Nanobody variants against a Streptomyces AraC/XylS-type protein

A glutamate on a helix, with a nanobody loop gathered around it, marked the binding site on the HTH araC/xylS-type domain-containing protein from Streptomyces. All structures and outcomes here were computed, and none had experimental support.

Target sequence: MARPGGQSQFSARLTAKRADDSAVRRVMDAVTGDPAADHDLGSLARSAGLSTRHLGRLFRSRLGMTPGQYVEAVRTEAAQVLLEGSGHSIEEVARLAGFGSSETLRRVFQHRLGIAPTTYRARFRSTVTAPSPS

Starting nanobody (VHH): QVQLQESGGGLVQAGGSLRLSCAASGRTFSINRVGWFRQAPGKEREFVAAILLLTGITNYADSVKGRFTISRDNAKNTVYLQMNSLKPEDTAVYYCAAMVPGRDAGVFDYWGQGTQVTVSS

Here is the predicted structure of the unmutated complex.
């Protein structure tokens, strides 16, 4: 015997998935819109209307990473942009991108990109103006 | 290990449009950045555009600003270059390239084979 309400439960599951996808997108947009803001897990979960556990599960299932890893990745890309397009000191880049200190920026850059921020800046600028890369 | 394949090149009249595609395969989740470069006969390869895959932030060479748009579809592991208002000086082989963190000192370490774009007057 089929479950009572089979079609309505199917529709409820689709509605729940849409709400979850919207919550993830809102968190992603909040982080990318202001990478330097305080984005602790509790704050992100509250803004999404979710528990920290549920937000963590959604981020893993949708993005393959934790919310904290996402924040760090977005901050890393923000720092890349600043290094590429400005003369800001490494300390200023760290502050503007949300790392708090140049030491933290260096450590995260080494871990995520395998390169120091000053070296990244020099090599990016060399690559976009250089003749044929090998 | 990442492999890149360009497509969408061809012959087009000046003022026309083309869209190039760069399809990535392999360890695509590790790609931080994709860029487009071009090389005309007898000239040095030059930067055209690049995009950061997580945030979608873009850079363009001055010669293509306002005419070319780089975009990505991360679900398809594909980056596009929409080229509008094409000019004969845009004639070149176009290459896509990817940055994969931790590889070496260069920013773009993986390259496609290229696709020819020819703009006739």
């Amino acid at each position: 015997m089929a479950r009572p309400g089979g079609q309505s439960q199917f529709s409820a599951r689709l509605t729940a998935k849409r709400a979850d996808d919207s919550a993830v997108r809102r968190v992603m947009d909040a982080v990318t819109g202001d990478p330097a803001a305080d984005h602790d897990l509790g704050s992100l979960a509250r803004s999404a209307g979710l528990s920290t556990r549920h937000l963590g599960r959604l981020f893993r299932s949708r993005l393959g990473m934790t919310p904290g890893q996402y924040v760090e990745a977005v901050r890393t890309e923000a720092a890349q942009v600043l290094l590429e397009g400005s003369g800001h000191s490494i300390e200023e880049v760290a502050r503007l991108a949300g790392f708090g200190s140049s030491e933290t920026l260096r450590r995260v850059f080494q871990h995520r990109l395998g390169i120091a921020p000053t070296t990244y800046r020099a090599r990016f600028r060399s690559t976009v103006t250089a003749p044929s890369p090998s | 290990q990442v492999q890149l394949q360009e497509s969408g090149g061809g012959l087009v009249q000046a003022g026309g449009s083309l869209r190039l595609s760069c399809a990535a395969s392999g360890r695509t989740f590790s790609i931080n950045r994709v860029g487009w470069f071009r090389q005309a006969p007898g000239k040095e390869r030059e930067f055209v555009a690049a995009i950061l895959l997580l945030t979608g932030i873009t850079n363009y060479a001055d010669s293509v600003k306002g005419r070319f748009t780089i975009s990505r579809d991360n679900a398809k592991n594909t980056v596009y270059l929409q080229m509008n208002s094409l000019k004969p000086e845009d004639t070149a082989v176009y290459y896509c390239a990817a940055m994969v963190p931790g590889r070496d000192a260069g920013v773009f370490d993986y390259w496609g084979q290229g696709t020819q774009v020819t703009v006739s007057s």

Residues were numbered sequentially along each chain, without an antibody numbering scheme. At the start, the binder's CDR2 loop surrounded that glutamate, the target's Glu77, while CDR1 reached the target's Gln80 and Glu84. CDR3 lay against the target's Leu113, Tyr120, Arg123, Phe124 and Thr127, and the framework met its C-terminal tail. Each variant was built on and compared with the best design so far, called the reference.

Variant 1. From what the model said, glutamine in place of Met99 in CDR3 likely diminished binding greatly. The methionine had rested against the target's Leu113 and Tyr120, and the variant could not be placed on the target with confidence. Glutamine is similar in length but ends in a polar amide, which may have lacked hydrogen-bond partners in this arrangement. The starting design remained the reference.

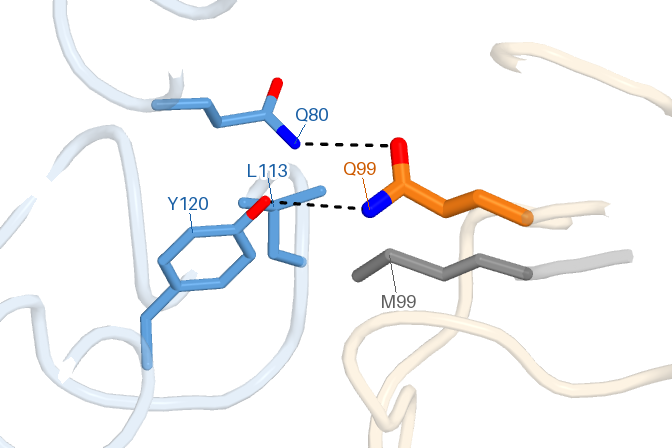
Glutamine in place of Met99 near the target's Gln80, Leu113 and Tyr120, with the old side chain gray, the new one orange and target residues blue. These views use one predicted model apiece and draw its polar contacts as dashes; a bond that most other predictions lack is treated as absent in the text.

Variant 2. In this model, tyrosine in place of Asn32 in CDR1, together with alanine in place of Asp109 in CDR3, appeared to leave the binder better at binding the target. The asparagine had hydrogen-bonded to the target's Gln80, whereas the larger aromatic ring lay against its Leu113. Position 109 made no lasting contact in either form. The binder shifted, and its Met99 traded the target's Tyr120 for Phe124. Added nonpolar contact may have helped, but neither replacement could be credited alone. Both entered the reference.

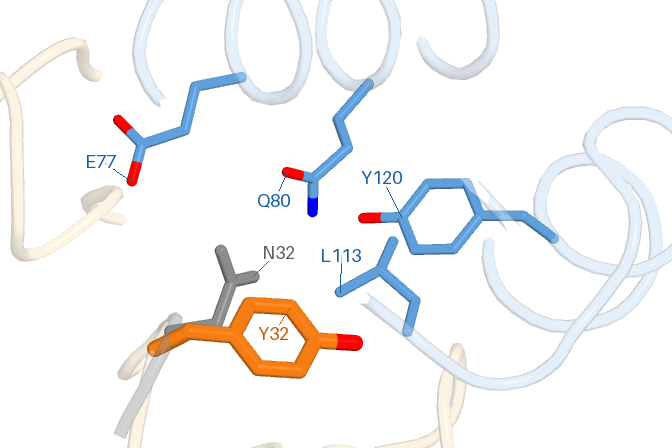
Tyrosine in place of Asn32, with the target's Glu77, Gln80, Leu113 and Tyr120.

Variant 3. Valine in place of Gly106 in CDR3 was predicted to be strongly unfavorable for binding. The glycine had skimmed the target's Ile115, Tyr120, Arg123, Phe124 and Thr127, and with valine no reliable complex emerged. A branched side chain probably found too little room there, or resisted a backbone shape that glycine allowed. The reference kept Gly106.

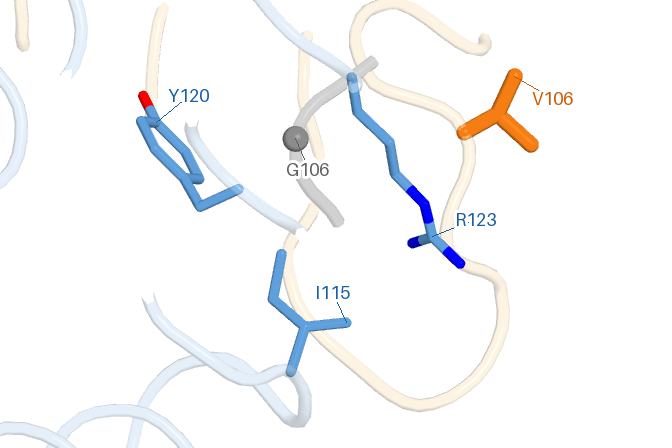
Valine in place of Gly106, laid onto the earlier design's pose, with the target's Ile115, Tyr120 and Arg123.

Variant 4. In silico, asparagine in place of Ile57 in CDR2 left affinity for the target about where it had been. Both side chains sat against the target's Val81. Since a polar residue served as well as a hydrophobic one, this contact seemed to depend little on side-chain chemistry. Ile57 stayed.

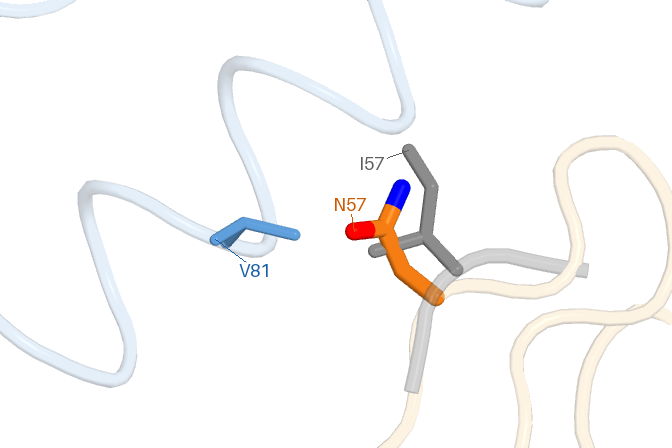
Asparagine in place of Ile57, beside the target's Val81.

Variant 5. The model suggested that leucine in place of Pro101 in CDR3 likely weakened binding a great deal. The proline had leaned on the target's Leu113, and the variant had no dependable position on the target. Leucine is also nonpolar, so the likelier cause was its greater reach or the loss of the ring that restrained the loop's backbone. The replacement was dropped.

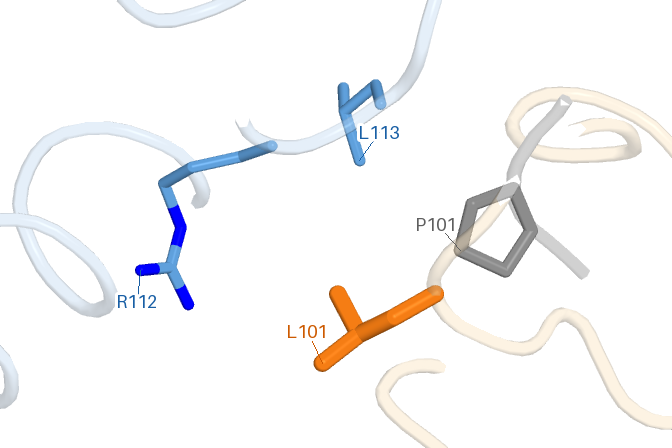
Leucine in place of Pro101, with the target's Arg112 and Leu113.

Variant 6. As modelled, leucine in place of Gly102 in CDR3 appeared to leave the binder far worse at binding the target. The glycine had formed a backbone-to-backbone hydrogen bond with the target's Leu113, and the variant's placement was uncertain. In this pose, a branched hydrophobic group may have hindered the close approach of the two backbones. The reference was unchanged.

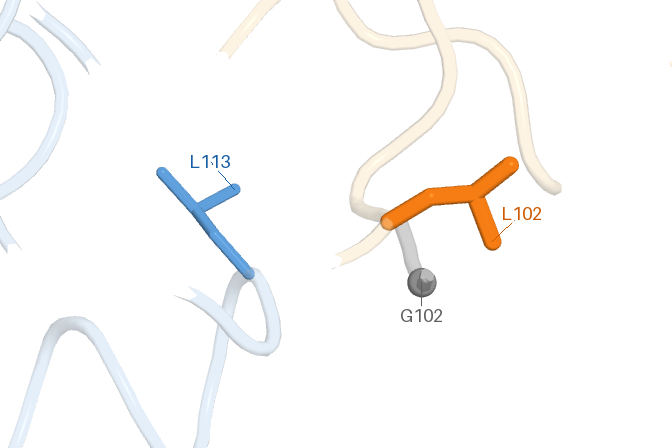
Leucine in place of Gly102, laid onto the earlier design's pose, beside the target's Leu113.

Variant 7. Lysine in place of Tyr32 in CDR1 was computed to be roughly neutral for binding. Where the tyrosine had pressed on the target's Leu113, the lysine only grazed that residue and Glu77. Meanwhile the binder's Met99 moved from the target's Phe124 back to Tyr120. An aromatic ring at position 32 therefore seemed dispensable, although the reference retained it.

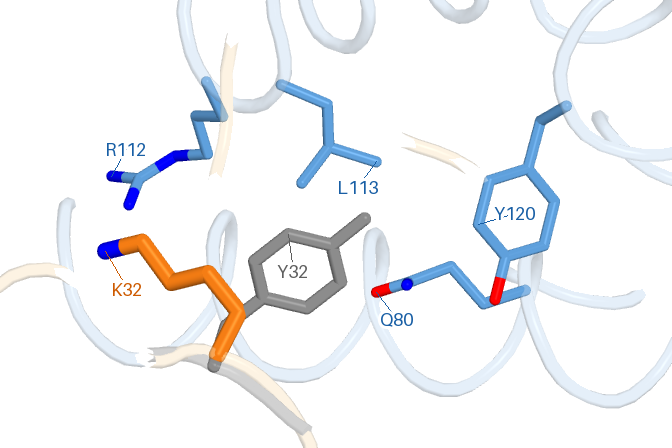
Lysine in place of Tyr32, with the target's Gln80, Arg112, Leu113 and Tyr120.

Variant 8. In silico, lysine in place of Ala105 in CDR3 lowered affinity for the target sharply. The alanine had nestled against the target's Leu113 and Ile115 while its backbone hydrogen-bonded to Arg123. With lysine, the model settled on no convincing complex. A long, positive side chain plausibly suited neither the tight nonpolar surroundings nor the nearby arginine. Ala105 was kept.

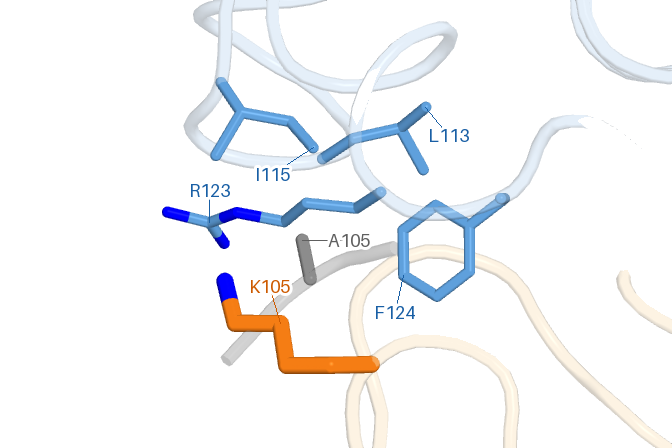
Lysine in place of Ala105, with the target's Leu113, Ile115, Arg123 and Phe124.

Variant 9. Going by the model, asparagine in place of Thr55 in CDR2 likely reduced binding severely. The threonine had touched the target's Thr32, Val74 and Glu77, and had hydrogen-bonded to that glutamate through both side chain and backbone. The variant yielded no trustworthy pose. Asparagine can donate hydrogen bonds too, but it lacks threonine's methyl group and holds its donor farther out, so it probably could not reproduce this fit. The reference stood.

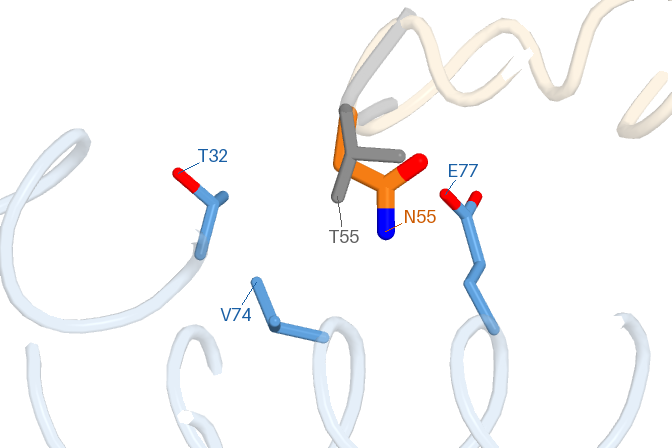
Asparagine in place of Thr55, laid onto the earlier design's pose, with the target's Thr32, Val74 and Glu77.

Variant 10. In this model, glycine in place of Leu52 in CDR2 appeared to make the nanobody a better binder. The leucine had rested on the target's Glu77, which the glycine scarcely reached, and the pose shifted. The binder's Arg45 gained a hydrogen bond to the target's Thr127 backbone, its Phe47 met Phe124, and its Ile57 met Val74, while some CDR2 and CDR3 contacts lapsed. Removing bulk beside the glutamate may have let the binder seat itself more comfortably. This variant became the reference.

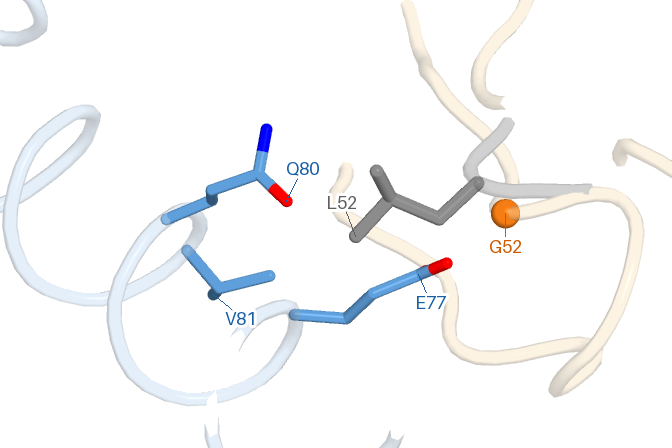
Glycine in place of Leu52, with the target's Glu77, Gln80 and Val81.

Variant 11. Arginine in place of Gly52 was predicted to be highly unfavorable for binding. Unlike the glycine, it made extensive contact, lying on the target's Glu77, hydrogen-bonding to Gln80 and forming a salt bridge with Glu84. But the pose moved again: the binder's Phe37 lost the target's Thr127 and Val128, and its Arg45 lost the bond to Thr127. Attractive local chemistry had apparently come at the expense of the overall fit. Gly52 remained.

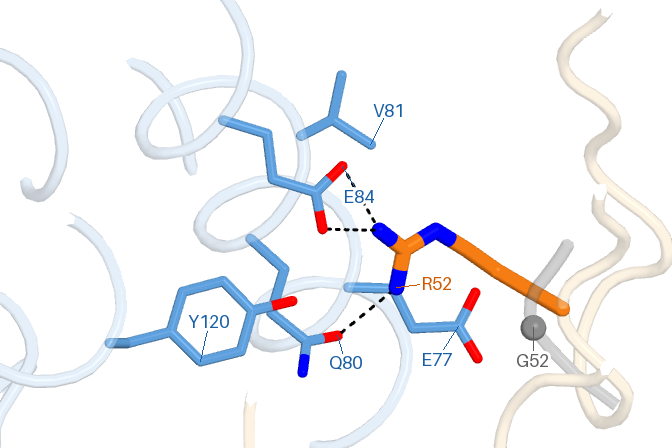
Arginine in place of Gly52, with the target's Glu77, Gln80, Val81, Glu84 and Tyr120.

Variant 12. In silico, lysine in place of Arg33 in CDR1, combined with threonine in place of Val107 in CDR3, cut affinity for the target steeply. The arginine had formed a salt bridge with the target's Glu84, and the valine had lain against its Arg123. No credible pose was found for the variant. Lysine keeps the charge but has less reach and fewer hydrogen-bond donors, while threonine keeps valine's shape but adds polarity. Either could have been responsible, and neither was carried forward.

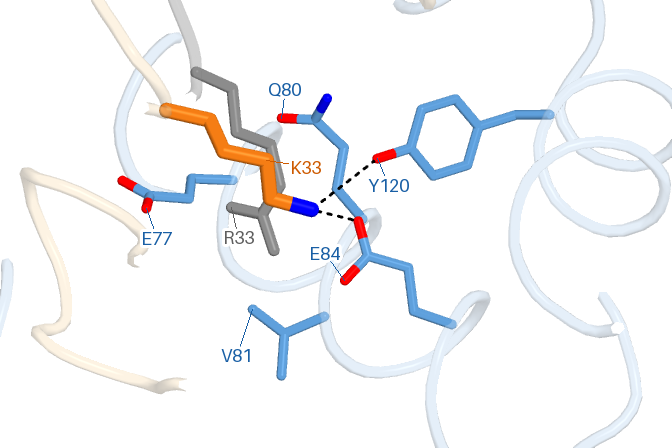
Lysine in place of Arg33, with the target's Glu77, Gln80, Val81, Glu84 and Tyr120.

Variant 13. From what the model said, isoleucine in place of Arg33 likely diminished binding substantially. It touched the target's Gln80, Val81 and Glu84, but could not keep the salt bridge. The CDR2 backbone gained hydrogen bonds to the target's Glu77, while the binder's Tyr32, Phe37 and Leu54 each lost packing. This single replacement suggested that nonpolar contact was a poor substitute for arginine's pairing with the glutamate. The reference kept Arg33.

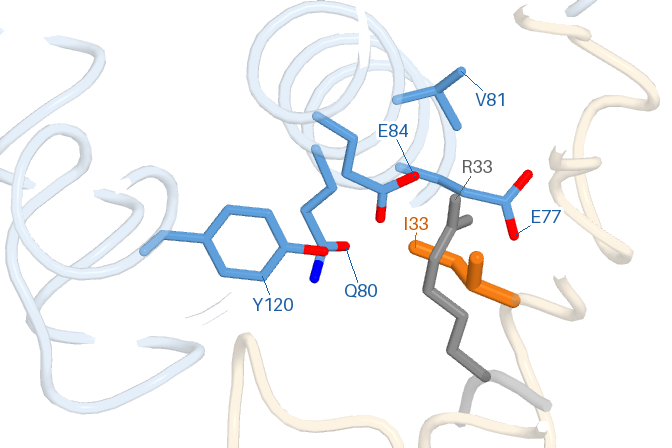
Isoleucine in place of Arg33, with the target's Glu77, Gln80, Val81, Glu84 and Tyr120.

Variant 14. As modelled, glutamine in place of Met99 in CDR3 appeared to leave the binder better at binding the target. The methionine had simply rested on the target's Tyr120, whereas the amide hydrogen-bonded to both Tyr120 and Gln80. The binder's Glu44 also reached the target's Thr129, though its Ala105 lost the backbone bond to Arg123. The same replacement had fared very badly in variant 1, before Tyr32, Gly52 and Ala109 were present. The intervening shifts in pose may have brought polar partners within reach. Gln99 joined the reference.

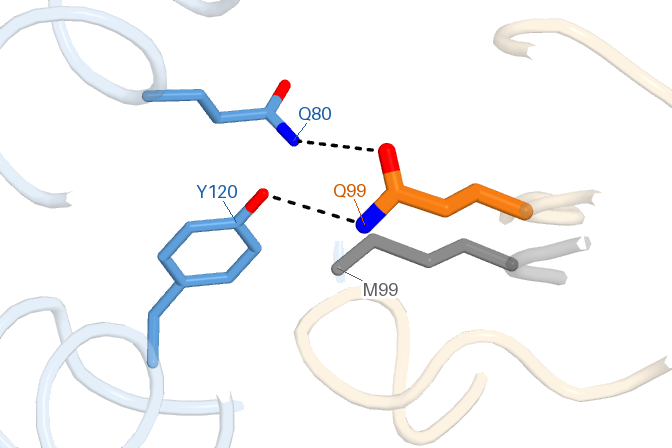
Glutamine in place of Met99, with the target's Gln80 and Tyr120.

Variant 15. Glutamine in place of Gly102, with tryptophan in place of Val107, both in CDR3, was predicted to be about neutral for binding. The glycine by now only brushed the target's Arg112 and Leu113, while the glutamine hydrogen-bonded to the backbone of its Gln110 and His111. The tryptophan extended the valine's contact with the target's Arg123 to Tyr120, Phe124 and Thr127. Losses at the binder's Phe37, Arg45 and Phe108 may have offset these gains. Position 102 could evidently hold a side chain in this setting, but neither replacement was adopted.

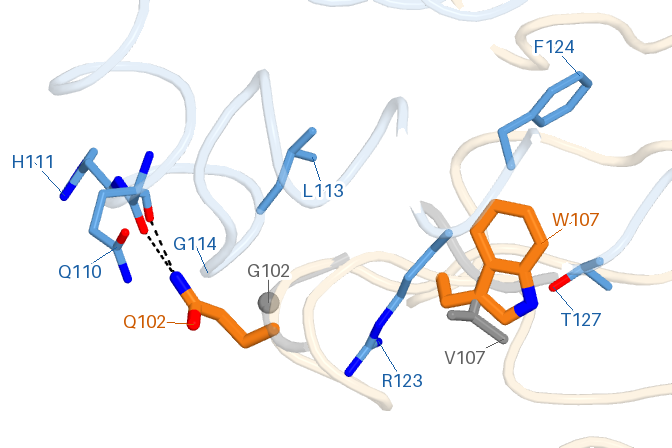
Tryptophan in place of Val107 and glutamine in place of Gly102, with the target's Gln110, His111, Leu113, Gly114, Arg123, Phe124 and Thr127.

Variant 16. In silico, asparagine in place of Val107 did not appreciably alter affinity for the target. The valine's packing on the target's Arg123 faded to a light touch, while the binder's Phe37 reached Phe124 and its Tyr95 reached Ser132. Position 107 thus seemed tolerant, which hinted, without proving it, that the lysine had been the greater problem in variant 12. The reference kept Val107.

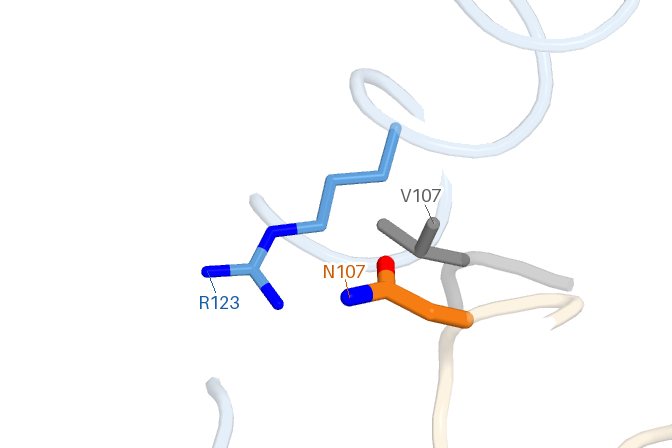
Asparagine in place of Val107, beside the target's Arg123.

The best design overall was variant 14, carrying Tyr32, Gly52, Gln99 and Ala109. Its interface was modelled with confidence, and it was predicted to bind far better than the starting nanobody.

Final sequence: QVQLQESGGGLVQAGGSLRLSCAASGRTFSIYRVGWFRQAPGKEREFVAAIGLLTGITNYADSVKGRFTISRDNAKNTVYLQMNSLKPEDTAVYYCAAQVPGRDAGVFAYWGQGTQVTVSS

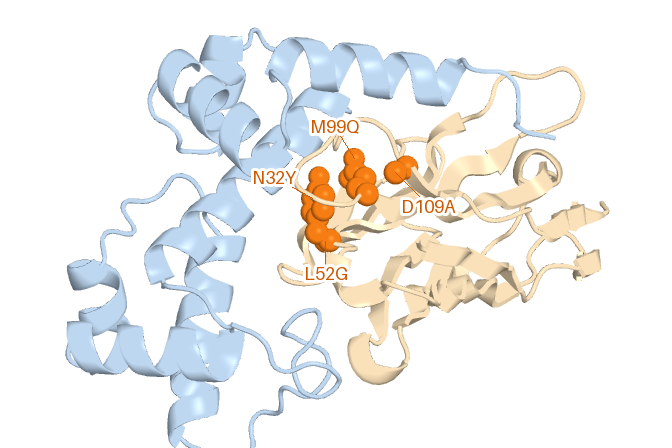
The whole final complex, with the target pale blue, the binder pale orange and the side chains that differ from the start as orange spheres.

The predictions favored a binder that met the target's polar helical face with well-placed partners: arginine at 33 for Glu84, threonine at 55 for Glu77 and Val74, and glutamine at 99 for Gln80 and Tyr120, the last only once other replacements were present. The binder's Tyr32 and Asn59 added hydrogen bonds to the target's Gln80 and Glu84, respectively. Near the target's Leu113, Ile115 and Arg123, the model preferred compact CDR3 residues, namely Pro101, Ala105 and Gly106. The binder's aromatic Phe37, Phe47, Phe108 and Trp111 covered the target's Phe124, Thr127 and Val128, although they were never varied.

Binder positions 32, 57 and 107 allowed some choice of side chain. The predictions argued against bulk at 52, even when it brought a salt bridge, and against larger residues at 101, 105 and 106, leucine at 102, asparagine at 55 and giving up Arg33. Throughout, they favored side chains that suited the seating of the whole binder over those that merely added local contacts.